# Refining a minibinder against a Tripterygium wilfordii NAC protein

The target was a NAC domain-containing protein from Tripterygium wilfordii, a member of a family of plant transcription factors. The sequence used may cover only part of the protein.

Target sequence: MASMNLPPGYRFNPTAEELLMSYLLPRRNNEAVPGGSRIVRDVVLYGKYDPWTLFGVTDGSRECCFFVFTDLKKLSAKNGRPKPNGRKIRSAGSGVWSSRTVNDVKDGEGNVIGVDRYYVFSTGENKNKKQRRNGHGHWTMHEYCLVDSNGRCIDDLVVCVVACNTQIVIKHSDIGNSKKRIRTDPSSSASSVLEPQPEEVSEEEVDSGMRHRTRKKRGF

The starting design was a 64-residue minibinder: MARLVKDGFDPAEYRVDAEPRDAPDGDEIGALVLRRVDSDEIVDEAPIRSQEQFDFLADLLRIR

Computed backbone of the complex, before any changes:
Amino acid sequence: MASMNLPPGYRFNPTAEELLMSYLLPRRNNEAVPGGSRIVRDVVLYGKYDPWTLFGVTDGSRECCFFVFTDLKKLSAKNGRPKPNGRKIRSAGSGVWSSRTVNDVKDGEGNVIGVDRYYVFSTGENKNKKQRRNGHGHWTMHEYCLVDSNGRCIDDLVVCVVACNTQIVIKHSDIGNSKKRIRTDPSSSASSVLEPQPEEVSEEEVDSGMRHRTRKKRGF
Amino acid sequence: MARLVKDGFDPAEYRVDAEPRDAPDGDEIGALVLRRVDSDEIVDEAPIRSQEQFDFLADLLRIR
């Protein structure tokens, strides 16, 4: 148990491509994943428990991030009420996960390999029965599924990133600079428009502009 | 891409590795090391004192 905790200040930081190809794909084939089953756990996310109960996060807790596999087949057996458009409601405990955005996940070559659905948890989604609000934090979630060549999710098994009180940014891929939009930040943070490395002698030579930017305070 | 990151360090510029330590002093089995991607300079270390934890971290960081 404690051996599965990361050292203070460290966190698991996969890309969405990695979650899909190195975790979800092997998991659906019952194959080993990096770090074993402890880094991405099997969880019934859409079940009887609120997320703070399911993940053991107490009132006033800090920022948290969890990685899980969950099976969407449990939506039919558990919640029983599809939305009018045929999509099933993602109820959990006293609330629901409400969809906010949907985006394709592309690999470094531009191929669509999955779908990223972003949700926010709301205990007030049942507008006919006022739910008691409490201070369990702001909970969000990304649900990733693998897709076939037609862009449709191929399986009810998904991998999710569940966060509390933090803005988790999961990059879709590490590779994506084929258009030479190479942004180099020399030990600095000015990630928008600014300072380059002296001479990108690698093959992806961008122009020059070799400025050192710290990446602090780069807010977008 | 870095599979682990340390708070306050940009994963585009720093990576985390798990390295065994042959420590005659005997107080650590290995370490997580934080390195600059472009120079391999180690800028921080965190000790690993449990073989079970080292095996987990090494598997997480090395096996694909």
């Amino acid at each position: 148990m404690a051996s599965m905790n990361l050292p203070p200040g460290y966190r698991f930081n996969p890309t969405a491509e990695e979650l899909l190809m190195s975790y979800l794909l092997p998991r659906r084939n019952n194959e080993a994943v990096p770090g074993g089953s402890r880094i991405v756990r099997d969880v019934v996310l859409y079940g009887k428990y609120d997320p703070w109960t399911l993940f053991g996060v107490t009132d006033g807790s800090r920022e948290c991030c969890f990685f899980v596999f969950t099976d969407l087949k449990k939506l039919s057996a558990k919640n029983g009420r599809p939305k009018p458009n045929g999509r099933k409601i993602r109820s959990a405990g006293s609330g629901v996960w409400s969809s906010r955005t949907v985006n394709d996940v592309k690999d470094g070559e531009g191929n669509v390999i999955g779908v990223d659905r972003y949700y926010v948890f709301s205990t007030g989604e049942n507008k006919n029965k006022k739910q008691r609000r409490n201070g369990h934090g702001h909970w969000t979630m990304h649900e990733y599924c693998l897709v076939d060549s037609n862009g449709r999710c191929i399986d009810d098994l998904v991998v999710c990133v569940v966060a509390c009180n933090t803005q988790i940014v999961i990059k879709h891929s590490d590779i994506g600079n084929s258009k030479k939009r190479i942004r180099t930040d020399p030990s600095s943070s000015a990630s928008s428009v600014l300072e380059p490395q002296p001479e990108e002698v690698s093959e992806e030579e961008v122009d020059s502009g070799m400025r050192h930017r710290t990446r602090k305070k780069r807010g977008f | 891409m870095a599979r682990l990151v340390k708070d306050g360090f940009d994963p585009a510029e720093y990576r985390v590795d798990a390295e065994p330590r042959d420590a005659p002093d005997g107080d650590e089995i290995g370490a997580l090391v934080l390195r600059r991607v472009d120079s391999d300079e180690i800028v921080d270390e965190a000790p690993i004192r449990s073989q079970e934890q080292f095996d987990f971290l090494a598997d997480l960081l090395r096996i694909r």

The site lay mainly near the target's N-terminus, around a short strand (Y10 to F12), its flanking loops and a further loop holding G35, R38 and I39. The binder's first strand paired with the target's through backbone hydrogen bonds, while its helix lay against that further loop. All structures and binding outcomes here were computed, and none was tested experimentally.

## R3→F and K6→F

This pair was predicted to fall far short of the starting design. Binder F3 kept its backbone bond to target N13 and touched F12, P14, Y23 and P34, but gave up arginine's salt bridge to E18. Binder F6 added target G9 to its contact with Y10, while binder D7 stopped packing against G9. The extra aromatic contacts offered no clear explanation for so large a setback.

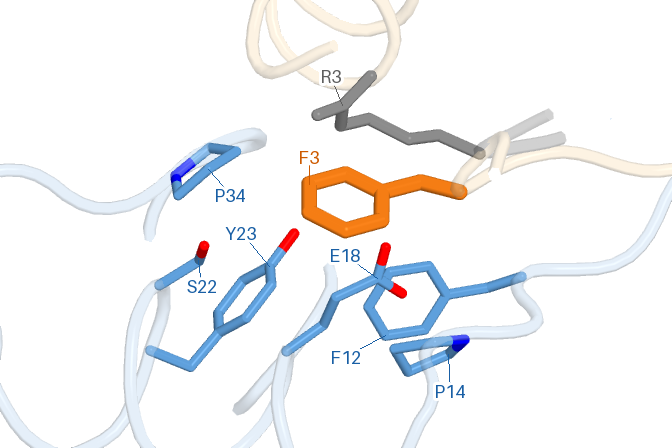
R3→F near target F12, P14, E18 and Y23, with the old binder overlaid on the new pose (old side chain gray, new orange, target residues blue). Only one of the repeated predictions is pictured each time, with dashes for its possible hydrogen bonds; the text goes by what most predictions agree on, which may be fewer bonds.

## A2→I and D10→F

With A2→I and D10→F, the binder was expected to hold the target less firmly. Binder I2 rested against target T15 but lacked alanine's backbone hydrogen bond to N13, and the pose shifted. Binder position 10 had no lasting contact either way. The lost bond may have mattered more than the new packing.

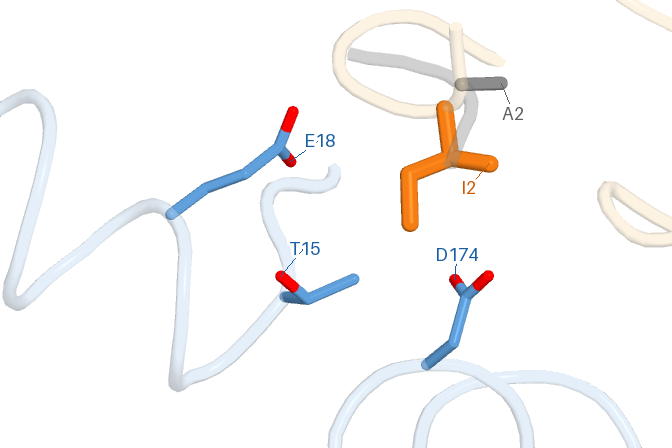
A2→I near target T15, E18 and D174, with the old binder overlaid on the new pose.

## A2→S, R3→K, L4→M and D38→E

Swapped into the starting design, these replacements severely impaired predicted binding. No reliable pose emerged. Although chemically mild, three fell in the binder segment that had bonded to target N13 and E18 and packed against L6 and F12. Their separate effects could not be resolved.

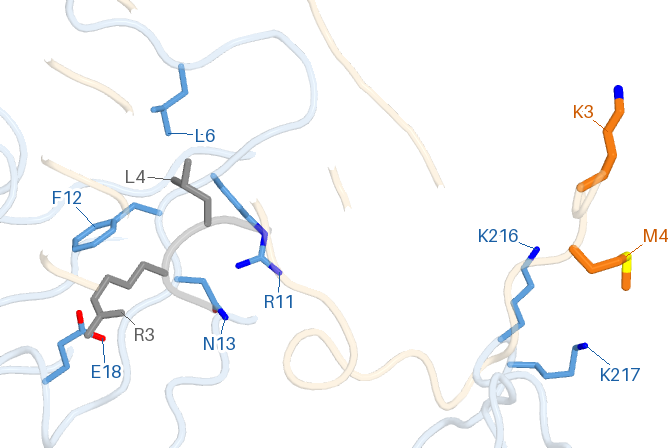
R3→K and L4→M overlaid on the earlier pose, near target L6, F12, N13 and E18.

## K6→V, D10→S, L32→E and I63→L

Following these replacements, modelled binding was far worse, and the binder could not be placed with confidence. Binder K6 had lain against target Y10, and binder L32 against P7 and Y10. A carboxylate is a poor partner for those rings, making L32→E a plausible but unproven cause.

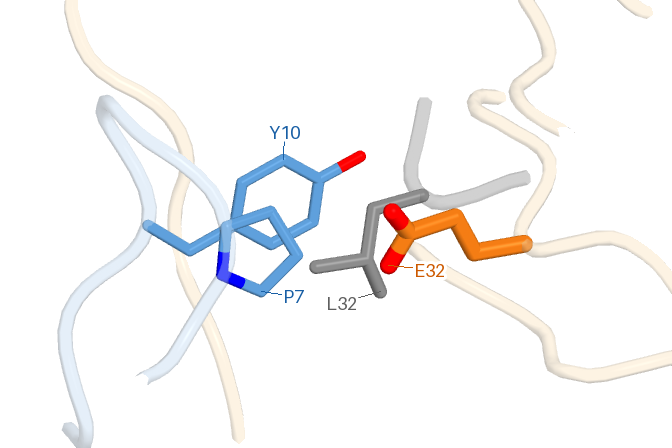
L32→E with target P7 and Y10.

## L4→N, D7→Q, F9→K and L57→Y

Set against this variant, the starting design was by far the better predicted binder. The variant's pose was uncertain. Asparagine put a polar group where binder L4 had met the hydrophobic target residues L6 and F12, and glutamine removed the charge that paired binder D7 with target R11. Either could have been costly.

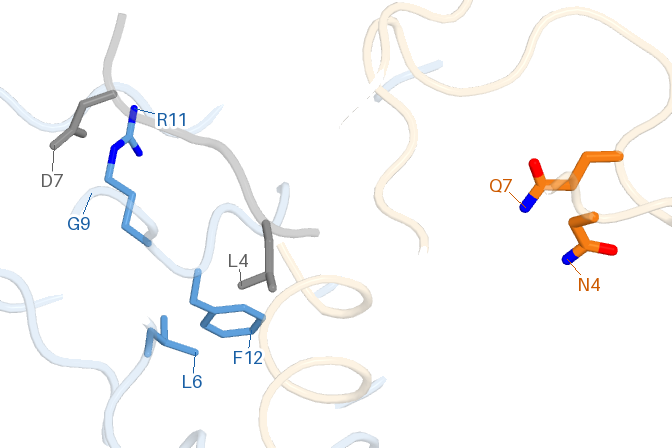
L4→N and D7→Q overlaid on the earlier pose, near target L6, G9, R11 and F12.

## D10→Y, P11→Y, E13→V and V37→P

This set ranked far below the starting design in predicted binding. Of the four original binder residues, only P11 had even brushed the target, at N13, and no replacement made a stable contact. The pose moved, and binder L57 reached target P7. The contacts did not explain the result, though moving a proline between loops might have altered the binder's shape.

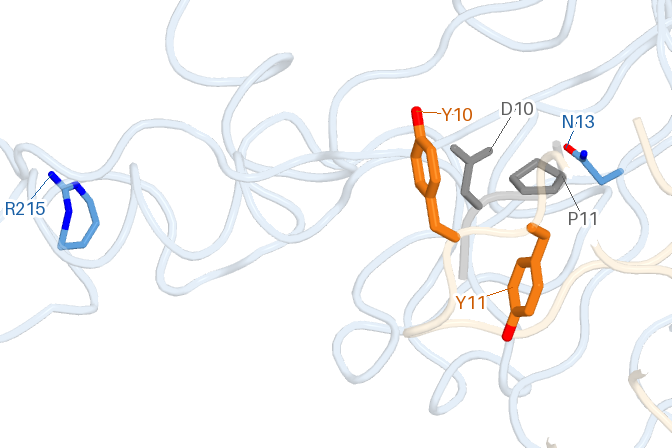
D10→Y and P11→Y with target N13 and R215.

## R3→I and Q53→D

With R3→I and Q53→D, the binder was predicted to hold the target more firmly, and this became the best design so far. Binder I3 kept the backbone bond to target N13 and exchanged the E18 salt bridge for packing against F12 and P14, a nonpolar surface suited to isoleucine. Binder D53 traded a hydrogen bond to the backbone of target N5 for a salt bridge with R38. The binder's helix also gained contacts with target N5, P34 and Y23. Both replacements were carried forward, with the credit undivided.

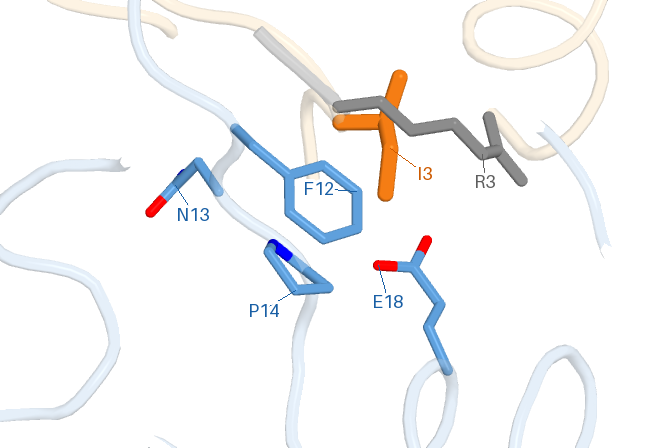
R3→I with target F12, N13, P14 and E18.

## M1→S, I3→L, L57→T and L60→K

Introduced into the best design so far, these replacements sharply weakened predicted binding. Binder L3 preserved isoleucine's contacts, while S1 only grazed target T15. Binder K60 left leucine's hydrophobic partners, target F12 and I39, for P34, and neighbouring binder D59 lost its hydrogen bond to target G35. A charge at this nonpolar position was the likeliest problem.

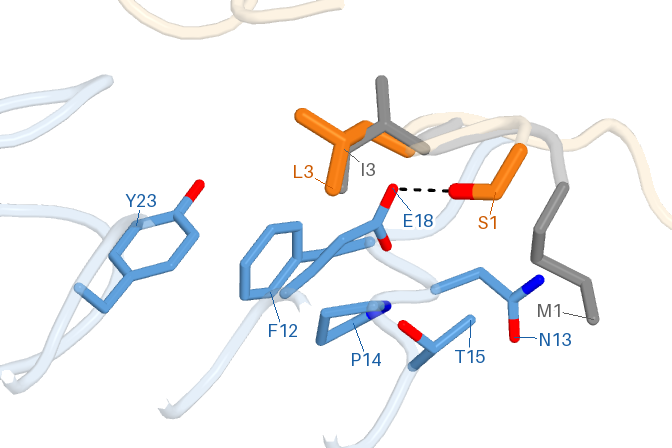
I3→L and M1→S with target F12, N13, P14, T15 and E18.

## M1→Q, V5→S, K6→M and I63→Y

After these replacements, the target was expected to be bound less well than by the best design so far. Binder S5 kept the strand pairing but exchanged valine's packing on target R11 and N13 for a hydrogen bond to N13. Binder M6 still met target Y10, Q1 lost T15, and Y63 retained P34 but lost E18 and Y23. The new hydrogen bond apparently did not make up for the lost packing.

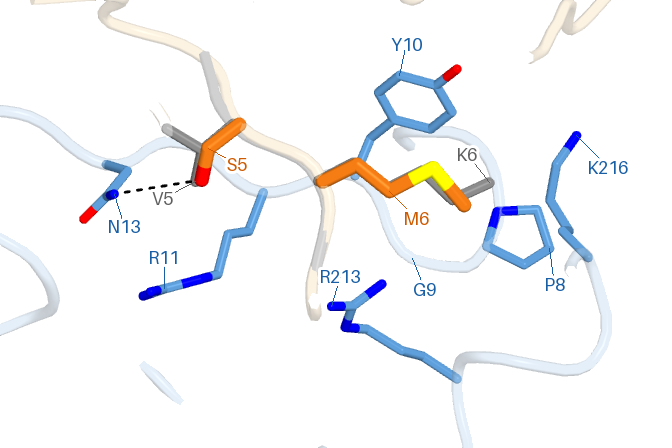
V5→S and K6→M near target Y10, R11 and N13, with the old binder overlaid on the new pose.

## I3→V and L4→F

Compared with this variant, the best design so far remained much the stronger predicted binder. The shorter binder V3 touched target F12 but no longer reached P14. Binder F4 kept target L6 and F12 and added R11, yet the binder's first two residues lost their contacts with T15 and N13. Shrinking one side chain and enlarging the next may have unseated this end of the chain.

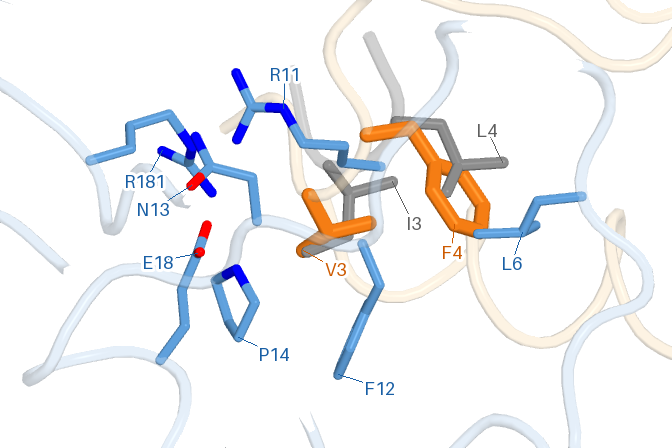
I3→V and L4→F with target L6, R11, F12 and P14.

## L4→E, K6→I, L60→W and I63→Y

This combination was predicted to underperform the best design so far by a wide margin, and it yielded no dependable pose. Binder L4 and L60 had both packed against target F12. Placing a charge and a bulky indole beside that ring probably disrupted the hydrophobic centre of the interface.

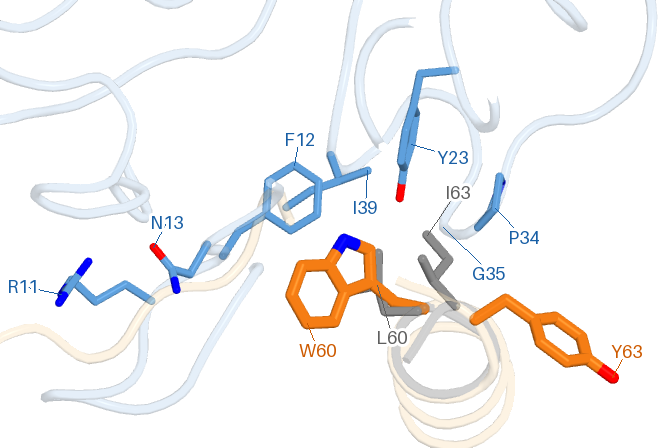
L60→W and I63→Y overlaid on the earlier pose, near target F12, Y23, P34 and I39.

## L34→R and F56→L

With L34→R and F56→L, the modelled hold on the target was much weaker. Binder F56 had spanned target N5, G35, R38 and I39, whereas leucine reached only G35, and the pose shifted. Binder position 34 only skimmed target Y10 in both designs. Losing the broad ring was the more visible cost, although arginine might also have disturbed the binder's sheet.

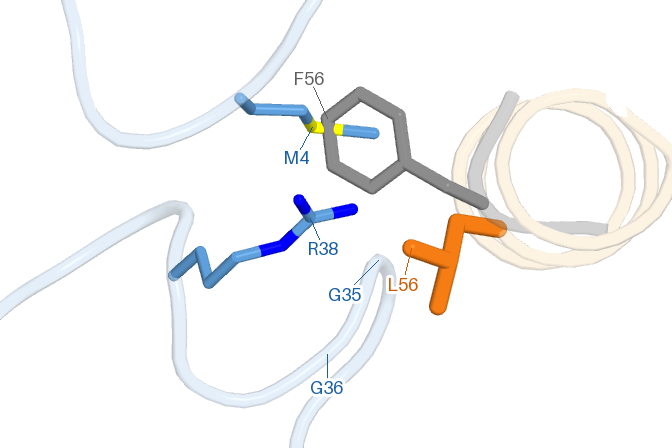
F56→L near target M4, G35, G36 and R38, with the old binder overlaid on the new pose.

## M1→S, K6→F, S50→T and L57→Y

Swapped in together, these replacements improved predicted binding, and all four were carried into a new best design so far. In a shifted pose, binder S1 hydrogen-bonded to target D174, F6 covered G9 and Y10, and Y57 packed against L6 and P7, where leucine had merely brushed L6. Binder T50 made no lasting contact. The two rings plausibly suited the flat, uncharged surface there. However, M1→S, K6→F and L57→Y had each appeared in a much poorer variant, so their value seemed to depend on the accompanying replacements.

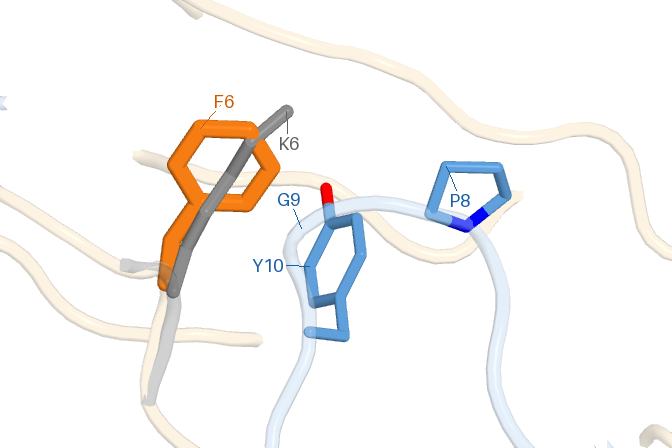
K6→F near target P8, G9 and Y10, with the old binder overlaid on the new pose.

## F6→Q and F9→D

Following F6→Q and F9→D, predicted binding dropped steeply and no trustworthy pose remained. Glutamine removed the binder ring that had covered target G9 and Y10. Yet lysine had been tolerated there, so polarity alone was an incomplete explanation. Binder F9 had no stable target contact but may have supported the binder's own fold.

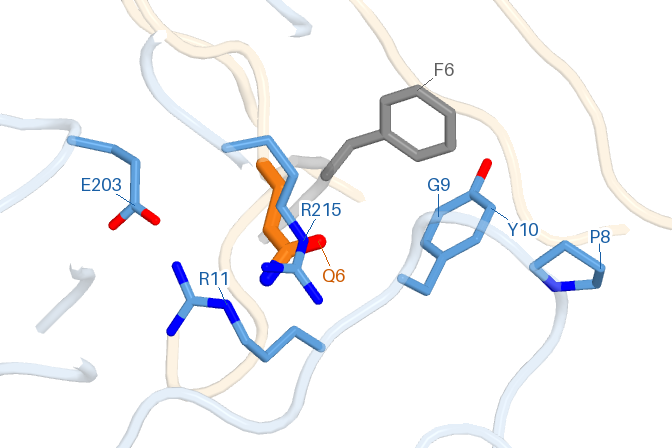
F6→Q overlaid on the earlier pose, near target P8, G9, Y10 and R11.

## D10→Y, E52→D, Y57→H and L60→Y

Against this variant, the best design so far was predicted to bind far better. The variant could not be positioned reliably. Histidine offered a smaller, more polar ring where binder Y57 had met target L6 and P7. Tyrosine added bulk and a hydroxyl where binder L60 had fitted among target F12, G35 and I39. Either might have spoiled the helix's fit.

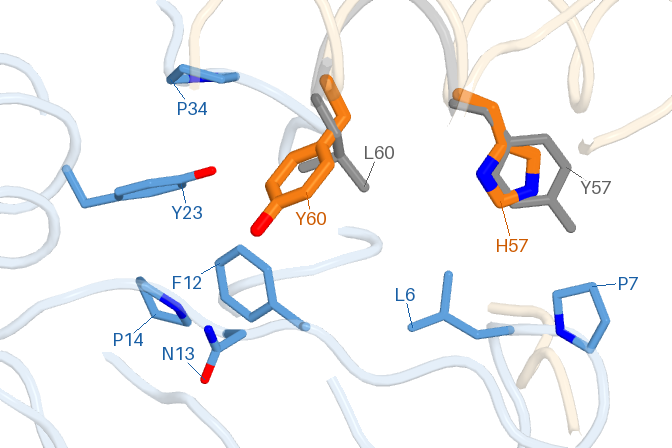
L60→Y and Y57→H overlaid on the earlier pose, near target L6, P7, F12 and P34.

## L4→A, F6→D, D7→E and F9→Y

This set fell far below the best design so far in predicted binding. The binder's strand appeared to slip by one residue: A2 took over I3's backbone bond to target N13, A4 paired with R11 as V5 had, and D6 assumed D7's bonds to G9 and R11. Binder E7 had no lasting contact. The polar pairing survived, but the leucine and phenylalanine packing at binder positions 4 and 6 was gone, which probably contributed to the decline.

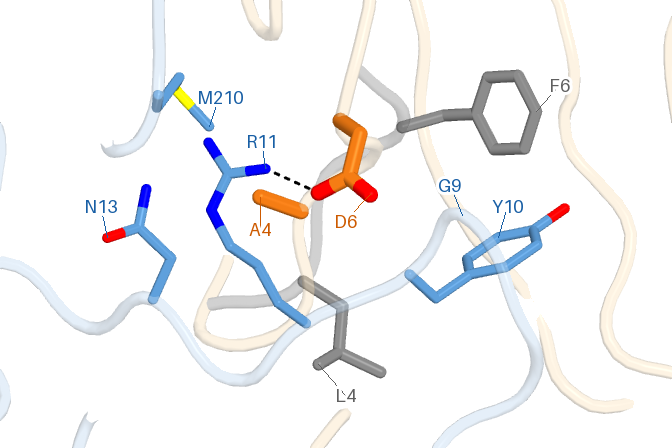
F6→D and L4→A near target G9, Y10, R11 and N13, with the old binder overlaid on the new pose.

## I3→R and D53→A

With I3→R and D53→A, the binder was expected to grip the target far less firmly. Binder R3 regained the salt bridge to target E18 and bonded to S22, but abandoned F12 and P14. Binder A53 lost the salt bridge to target R38, and the pose shifted. This supported the earlier pairing of I3 and D53, again without separating their contributions.

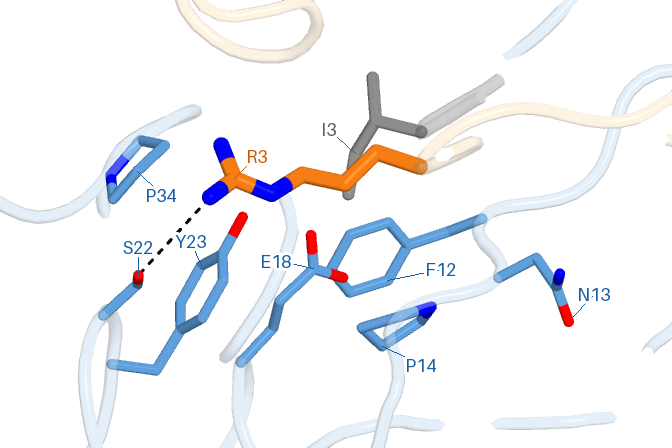
I3→R with target F12, P14, E18 and S22.

## D7→E and L60→Y

Placed in the best design so far, this pair greatly impaired predicted binding and left the pose unresolved. Glutamate kept the charge that paired binder D7 with target R11 but lengthened its reach. Tyrosine at binder position 60 may again have crowded target F12 and I39. Both replacements had appeared in poor variants before, and neither could be singled out.

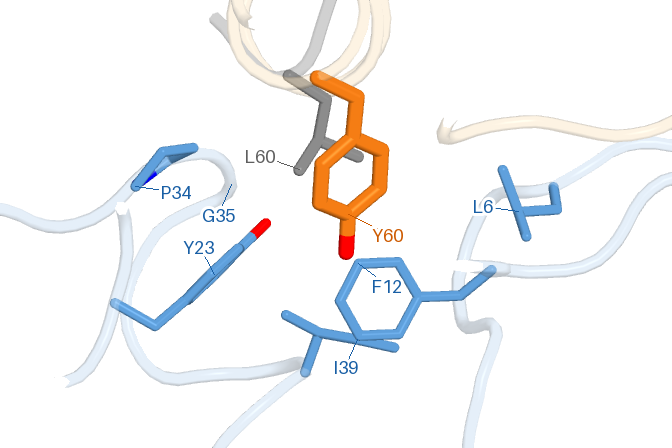
L60→Y with target F12, Y23, G35 and I39.

## What the predictions favored

The best design overall carried M1→S, R3→I, K6→F, S50→T, Q53→D and L57→Y. It had a confidently modelled interface and was predicted to bind far better than the starting design.

Final sequence: SAILVFDGFDPAEYRVDAEPRDAPDGDEIGALVLRRVDSDEIVDEAPIRTQEDFDFYADLLRIR

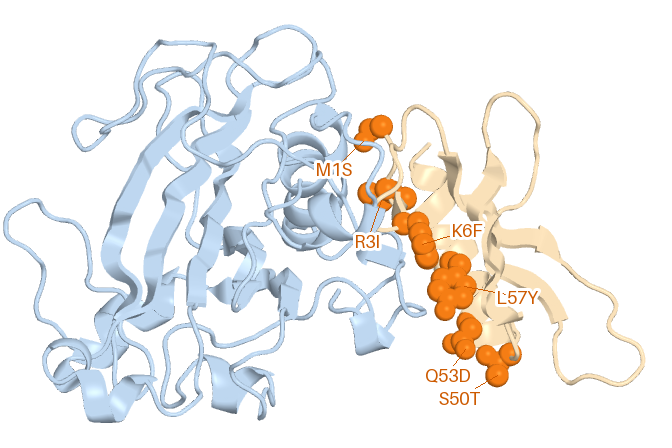
The final complex, with the target pale blue, the binder pale orange and side chains that differ from the start shown as orange spheres.

Because replacements always came in groups, the preferences at individual positions remained inferences. The predictions favored a binder strand held in register, with positions 3, 5 and 7 bonded to the backbone of target N13, R11 and G9. Around target F12, they favored medium-sized aliphatic side chains at binder I3, L4 and L60. Binder V5 packed along target R11 and N13, L32 met P7 and Y10, and I63 reached Y23 and P34.

Aromatic rings were favored at binder position 6 over target G9 and Y10, at 56 against the G35 to I39 loop, and at 57 over L6 and P7. Aspartates at binder positions 7 and 53 complemented target R11 and R38, and serine at position 1 reached D174.

The predictions argued against charged residues at binder positions 4, 32 and 60, large rings at 3, 4 and 60, and a smaller side chain at 56. They also counselled caution with binder loop positions 9 and 10, which made no stable target contact yet were replaced only in poorer variants.